# Fitting a Minibinder to a KTSC Domain

A surface that mixes oily side chains, charges and exposed backbone sets a binder several tasks at once. It must cover the nonpolar groups while finding partners for the polar groups it takes away from water. Our target, a KTSC domain-containing protein from Candidatus Thermoplasmatota, presents such a surface where its strands meet a helix.

Target sequence: MKNTHEHIWVWVQDSLLYKAVYRLKDCSFIVYNDQDEVILRYTGVTPEQLEQLQRMFVRIGAKQLPNQAAPFTYL

Starting minibinder, 76 residues: SLNLIRKVVLRLMQKYDPQDILSRKKVFEILDDFYKEFGPGIKRVVDRTKKDFTGPSITFAGFLSFFGDRALDIFQ

Predicted complex (target, then binder):
């Protein structure tokens, strides 16, 4: 089962790591705190709204994690 | 710094859905509430966001992007 429809962002806030996960399959957007507890859950997030959220996350310094594609470095 | 903006954004997201329509009046109330709570630390972003906001309304997802752009310009 491939996980090609997830987008994951991470950021630090007050020295704690947060993670946001968007799944296109069910249009869900979920934020987890540093203890992997759900602190926010959106459903029905459209691709257009995801783009707006993603732009905001990038602007506040969140980093998008790669999907499970094989890592390949040119070093 | 960006830590304050991250806290503000997350708290808003816990209150509003991405598709919610925010009137200009509601947007300014939200920004004023931030200024009341965080004072000078967020004042520049609040003032710039009010200055640049020209519509009668905005979606919440659009507002986050709009606010985030101003925050980056100021806290870079």
């Amino acid at each position: 089962m491939k996980n090609t429809h997830e987008h994951i962002w991470v950021w630090v806030q007050d020295s704690l790591l947060y993670k946001a996960v968007y799944r296109l399959k069910d249009c869900s957007f979920i934020v987890y705190n540093d203890q992997d507890e759900v602190i926010l859950r959106y459903t029905g997030v459209t691709p257009e709204q995801l783009e707006q959220l993603q732009r905001m996350f990038v602007r506040i310094g969140a980093k998008q994690l790669p999907n499970q594609a094989a890592p390949f470095t040119y070093l | 710094s960006l830590n304050l903006i991250r806290k503000v954004v997350l708290r808003l997201m816990q209150k509003y859905d991405p598709q919610d329509i925010l009137s200009r009046k509601k947007v300014f109330e939200i920004l004023d509430d931030f200024y009341k709570e965080f004072g000078p630390g967020i004042k520049r972003v609040v003032d710039r966001t009010k200055k640049d906001f020209t519509g009668p309304s905005i979606t919440f997802a659009g507002f986050l992007s709009f606010f985030g752009d101003r925050a980056l310009d100021i806290f870079q």

All structures and outcomes here come from computational prediction, and none from experiment. Each design is made from the best so far, called the incumbent, and compared with it. Changes come in pairs, so their separate effects can only be inferred.

## Helix 1 and the flanking positions

The first design changes binder asparagine 3 to methionine and aspartate 69 to tyrosine, and with the start as baseline, predicted affinity falls sharply. Asn3 hydrogen bonds to target Asp14, including its backbone, while Asp69 in helix 4 forms a salt bridge with target Arg59. The variant cannot be placed reliably, but methionine lacks the amide and tyrosine the charge that those bonds use.

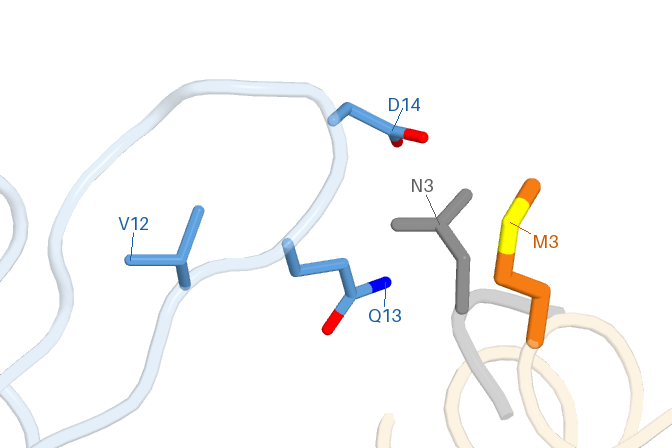
Asparagine 3 to methionine beside target Val12, Gln13 and Asp14, with the old side chain gray, the new one orange and target residues blue. Only one of the repeated predictions is pictured each time, with dashes for its possible hydrogen bonds; only those that persist from model to model count as bonds in the text.

Applied to the incumbent, arginine 6 to leucine with tyrosine 16 to arginine strongly disfavors modelled binding. Binder Arg6 lies against target Trp11, Gln13 and Ile60 and hydrogen bonds to the backbone of Val12 and Ile60. Binder Tyr16 makes a backbone hydrogen bond to target Tyr42. The new pose is uncertain, though leucine's inability to donate side-chain hydrogen bonds is a plausible cost.

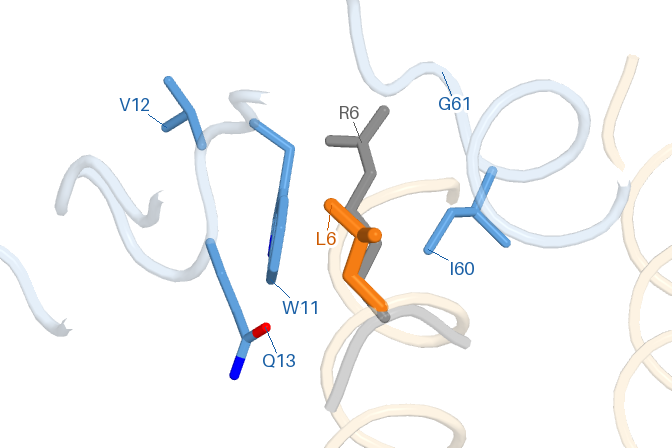
Arginine 6 to leucine, overlaid on the earlier pose, near target Trp11, Val12 and Ile60.

The design with asparagine 3 to serine and glutamine 19 to aspartate is predicted to perform far worse than the incumbent. No dependable complex emerges. Serine may be too short to reproduce asparagine's bonds to target Asp14, and aspartate adds charge to a binder loop where Gln19 only grazes target Gln49.

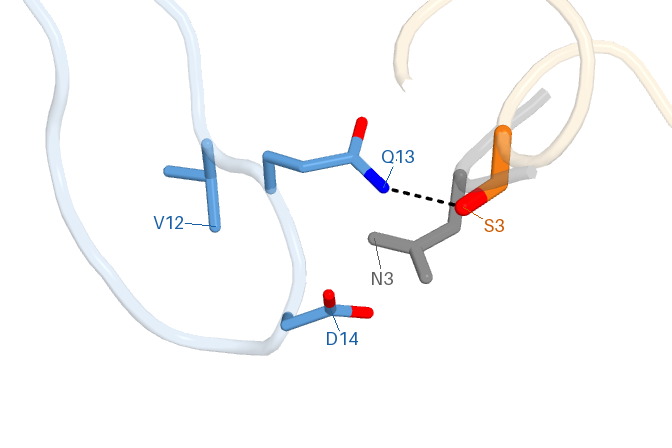
Asparagine 3 to serine beside target Val12, Gln13 and Asp14.

Leucine 10 to alanine with methionine 13 to glutamine is a large computed regression. Binder Leu10 rests on target Tyr18 and Ile39, and binder Met13 nestles among target Phe29, Leu40, Tyr42 and Phe57. Shrinking one side chain and making the other polar probably sacrifices hydrophobic burial, although the variant's placement is unresolved.

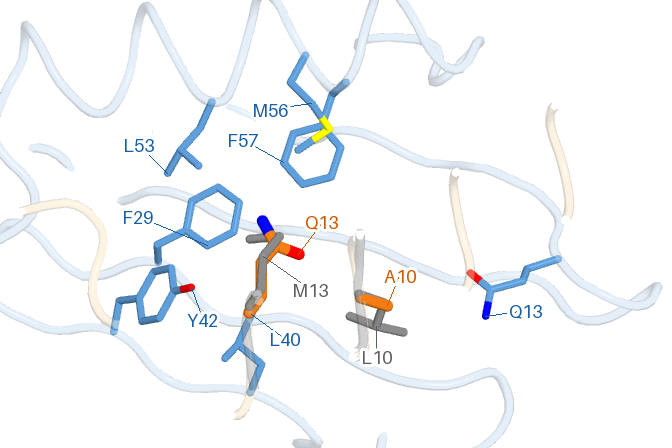
Methionine 13 to glutamine and leucine 10 to alanine, overlaid on the earlier pose, with target Phe29, Leu40, Tyr42 and Phe57.

Relative to the incumbent, lysine 7 to histidine with leucine 10 to serine greatly lowers predicted affinity. Binder Lys7 lies along target Gln13 and forms a salt bridge with target Asp14. There is no trustworthy pose to inspect, but mostly neutral histidine should pair poorly with that acid, and serine offers little of leucine's nonpolar surface.

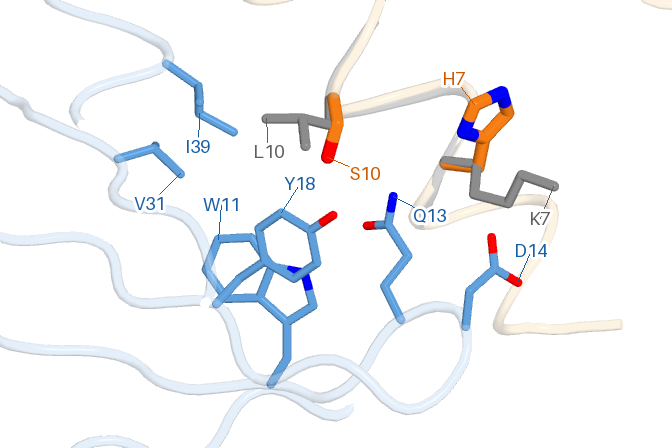
Leucine 10 to serine and lysine 7 to histidine, overlaid on the earlier pose, with target Asp14, Tyr18 and Ile39.

## The loop and the two contact helices

Changing aspartate 17 to glutamine and serine 65 to glutamate favors predicted binding. In the binder loop, Gln17 settles against target Tyr42, which aspartate only brushes. In helix 4, Glu65 replaces serine's hydrogen bond to target Arg55 with packing and a salt bridge. Longer reach may help at both sites. This design becomes the incumbent.

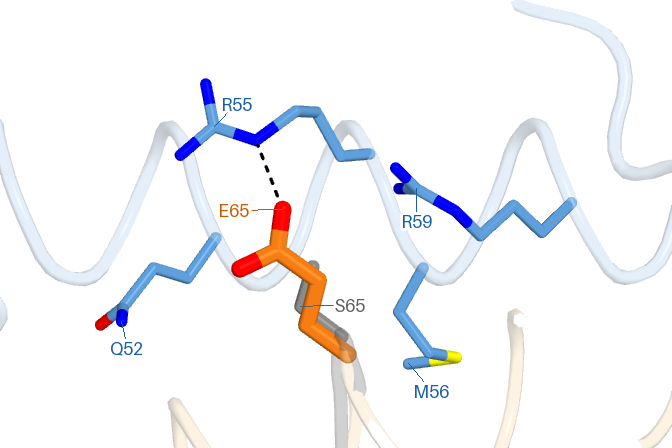
Serine 65 to glutamate beside target Gln52, Arg55 and Arg59.

The form with arginine 6 to glutamine and glutamine 17 to glycine performs worse than the new incumbent in prediction. Binder Gln6 keeps arginine's packing partners and its bond to the target Ile60 backbone, but loses the bond to Val12. Binder Gly17 scarcely reaches target Tyr42, and packing against target Ile39 and Arg55 also lapses. New contacts with target Trp11 and Gln49 apparently do not compensate.

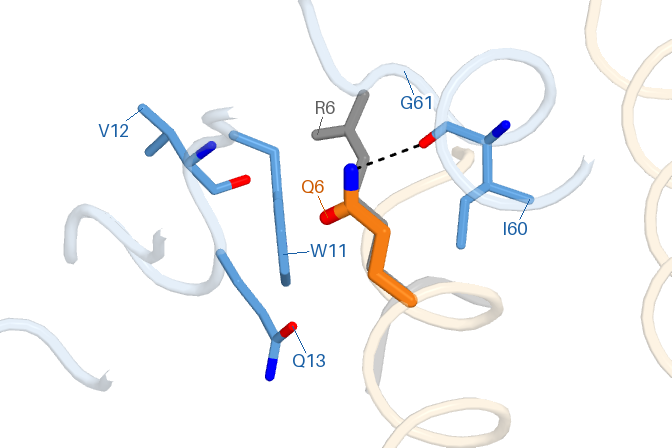
Arginine 6 to glutamine among target Trp11, Val12, Gln13 and Ile60.

Glutamine 17 to threonine with leucine 64 to valine marks a steep predicted decline. The new side chains still meet target Tyr42 and Met56, respectively. Elsewhere, however, binder Arg6 loses its bond to target Val12, and binder Val9 and Glu65 lose packing with target Met56 and Arg55. The shorter, beta-branched replacements may alter how the helices sit.

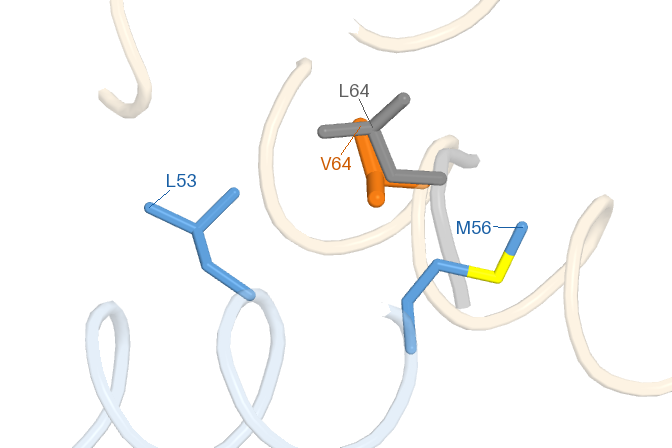
Leucine 64 to valine beside target Leu53 and Met56.

With the incumbent as baseline, leucine 10 to tyrosine and glutamate 65 to tryptophan lower expected affinity severely. The complex is too uncertain to read. Tyrosine may crowd leucine's place by target Tyr18 and Ile39, and tryptophan cannot keep the salt bridge to target Arg55.

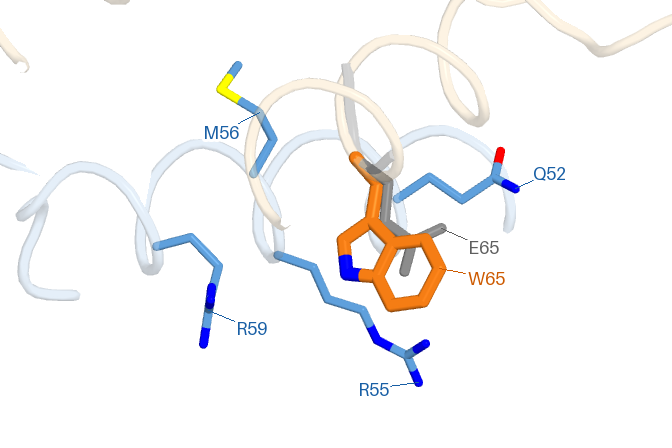
Glutamate 65 to tryptophan beside target Gln52, Arg55 and Arg59.

Applied together, glutamine 17 to leucine and glycine 68 to aspartate heavily disfavor computed binding. In the incumbent, Gln17 leans on target Tyr42 and Gly68 skims target Arg59. An acid near that arginine looks attractive, yet no reliable pose results, and the contacts do not explain why.

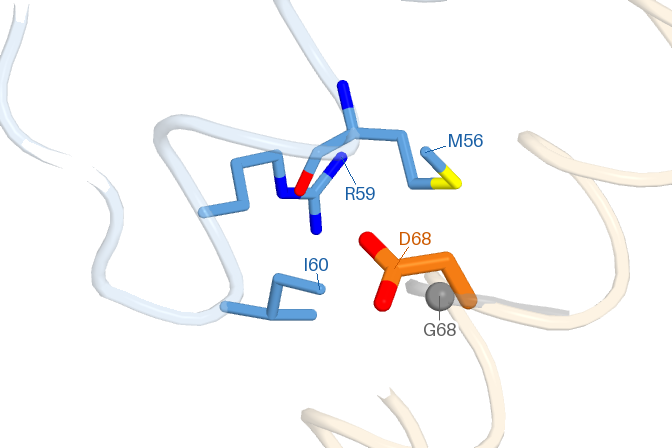
Glycine 68 to aspartate near target Met56, Arg59 and Ile60.

The design changing both glutamine 14 and glutamine 17 to phenylalanine is predicted to fare much worse than the incumbent. Binder Gln14 hydrogen bonds to the backbone of target Ile39, which a phenyl ring cannot do, and a second ring may fit poorly beside target Tyr42. The binder's position is left in doubt.

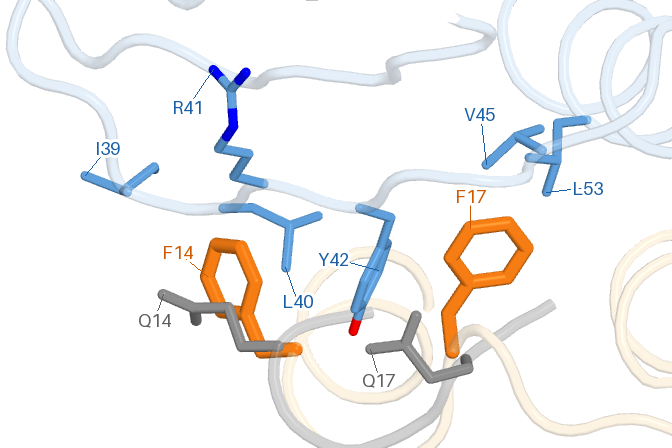
Glutamines 14 and 17 to phenylalanine near target Ile39, Leu40 and Tyr42.

## Around the rim of the site

Asparagine 3 to glutamate with isoleucine 5 to valine is a modelled regression from the incumbent. Binder Glu3 puts negative charge near target Asp14, probably trading hydrogen bonds for repulsion, and binder Arg6 and Lys7 lose packing with target Gln13 and Asp14, respectively. Binder position 5 has only marginal contact with target Ile60 in either form.

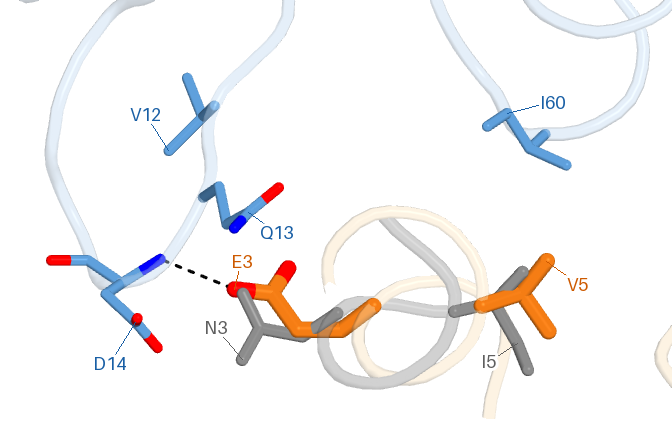
Asparagine 3 to glutamate and isoleucine 5 to valine with target Gln13, Asp14 and Ile60.

Compared with the incumbent, glutamine 19 to glycine with phenylalanine 34 to valine raises predicted affinity. Binder position 19 hardly meets target Gln49 before or after, and position 34, in helix 2, has no consistent target contact. The contacts therefore leave the gain unexplained. Both changes are carried forward.

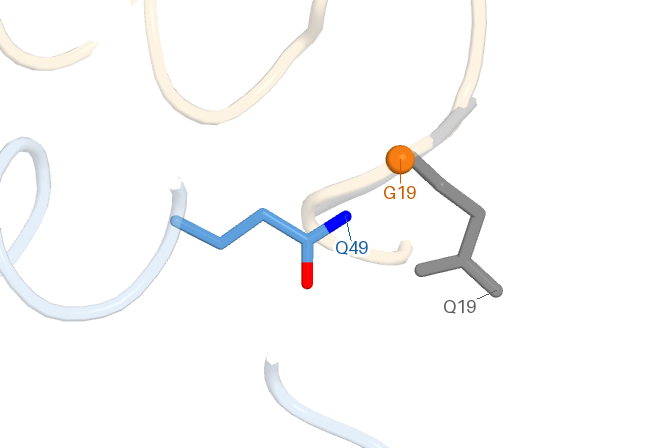
Glutamine 19 to glycine near target Gln49.

Introducing glycine 62 to aspartate and leucine 72 to alanine favors modelled binding. Binder Asp62 turns a glancing contact with target Gln52 into a hydrogen bond. Binder Ala72 still meets target Arg59, which gains a salt bridge to binder Asp73, perhaps because alanine leaves more room. Binder Leu10 also reaches target Val31, while binder Ala61 parts from target Gln49. This design becomes the incumbent.

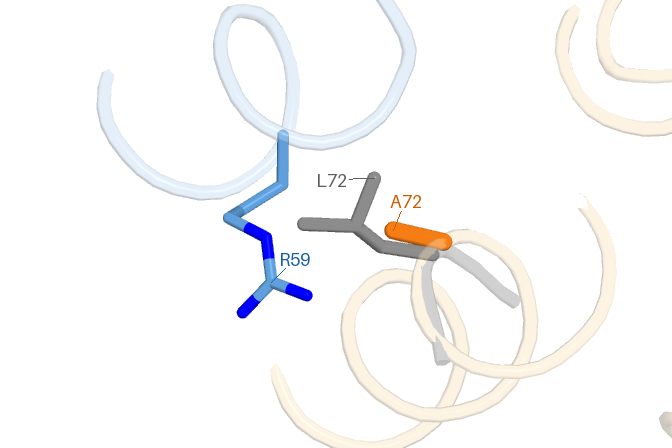
Leucine 72 to alanine beside target Arg59.

The form with proline 18 to glycine and phenylalanine 60 to isoleucine is computed to perform far worse than the incumbent. Binder Pro18 fits against target Tyr42 and Gln49, whereas glycine only skirts them, and neighboring Gln17 loses its packing too. A looser loop is one possible cause. Binder position 60 remains at the fringe of target Tyr42, so any effect there may act through the binder's fold.

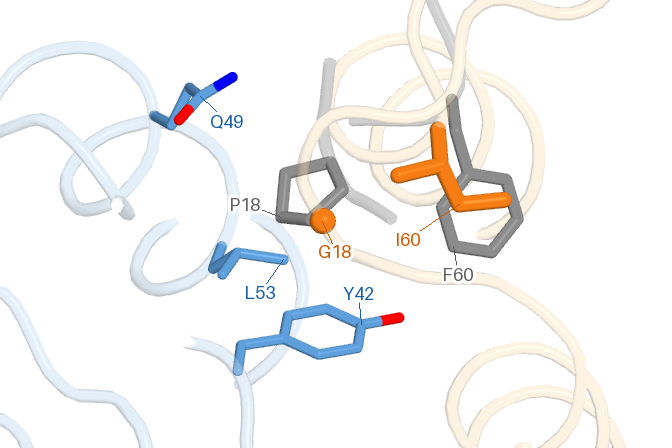
Proline 18 to glycine and phenylalanine 60 to isoleucine with target Tyr42, Gln49 and Leu53.

Arginine 6 to phenylalanine with alanine 72 to tyrosine is a major predicted setback. The binder adopts a different pose, with Phe6 against target Trp11, Met56, Phe57 and Ile60, and position 72 moving from target Arg59 to Ile60. The new hydrophobic contacts seem a poor substitute for arginine's directional bonds to the target backbone.

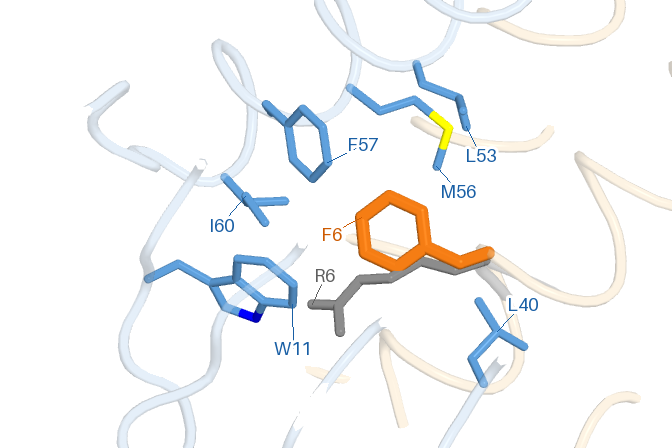
Arginine 6 to phenylalanine, with the old binder overlaid on the new pose, among target Trp11, Met56, Phe57 and Ile60.

## The interface as a whole

The best design overall, predicted to be far better than the start, combines aspartate 17 to glutamine, glutamine 19 to glycine, phenylalanine 34 to valine, glycine 62 to aspartate, serine 65 to glutamate and leucine 72 to alanine.

Final sequence: SLNLIRKVVLRLMQKYQPGDILSRKKVFEILDDVYKEFGPGIKRVVDRTKKDFTGPSITFADFLEFFGDRAADIFQ

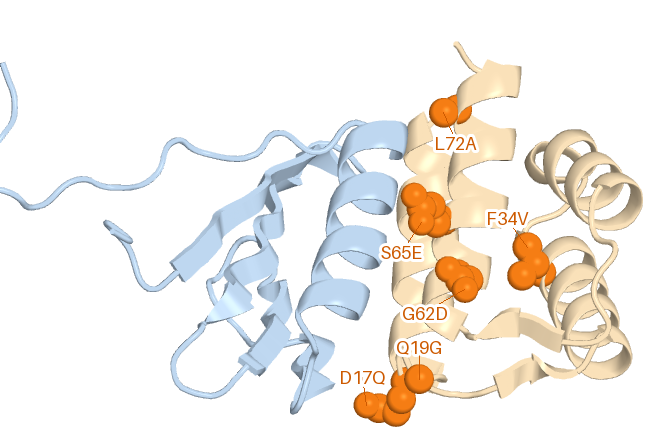
The final complex, with the target pale blue, the binder pale orange and side chains that differ from the start as orange spheres.

Although no change is tested alone, the predictions favor a nonpolar center with polar edges. At the center, binder Leu10 and Met13 cover the target's hydrophobic strand residues, while binder Val9 and Leu64 meet target Met56. Helix 1 also supplies an amide at position 3 and a positive charge at 7 for target Asp14, with Arg6 and Gln14 bonding to the target backbone. In the loop, the favored Gln17 and Pro18 lie against target Tyr42. Along helix 4, the predictions favor acids at 62 for target Gln52, at 65 for Arg55, and at 69 and 73 for Arg59, with a small side chain sufficient at 72.

The same predictions advise against an acid facing target Asp14, replacement of binder Arg6, small or polar residues in the hydrophobic center, glycine at binder position 18, and aromatic rings in place of side chains that form hydrogen bonds or salt bridges.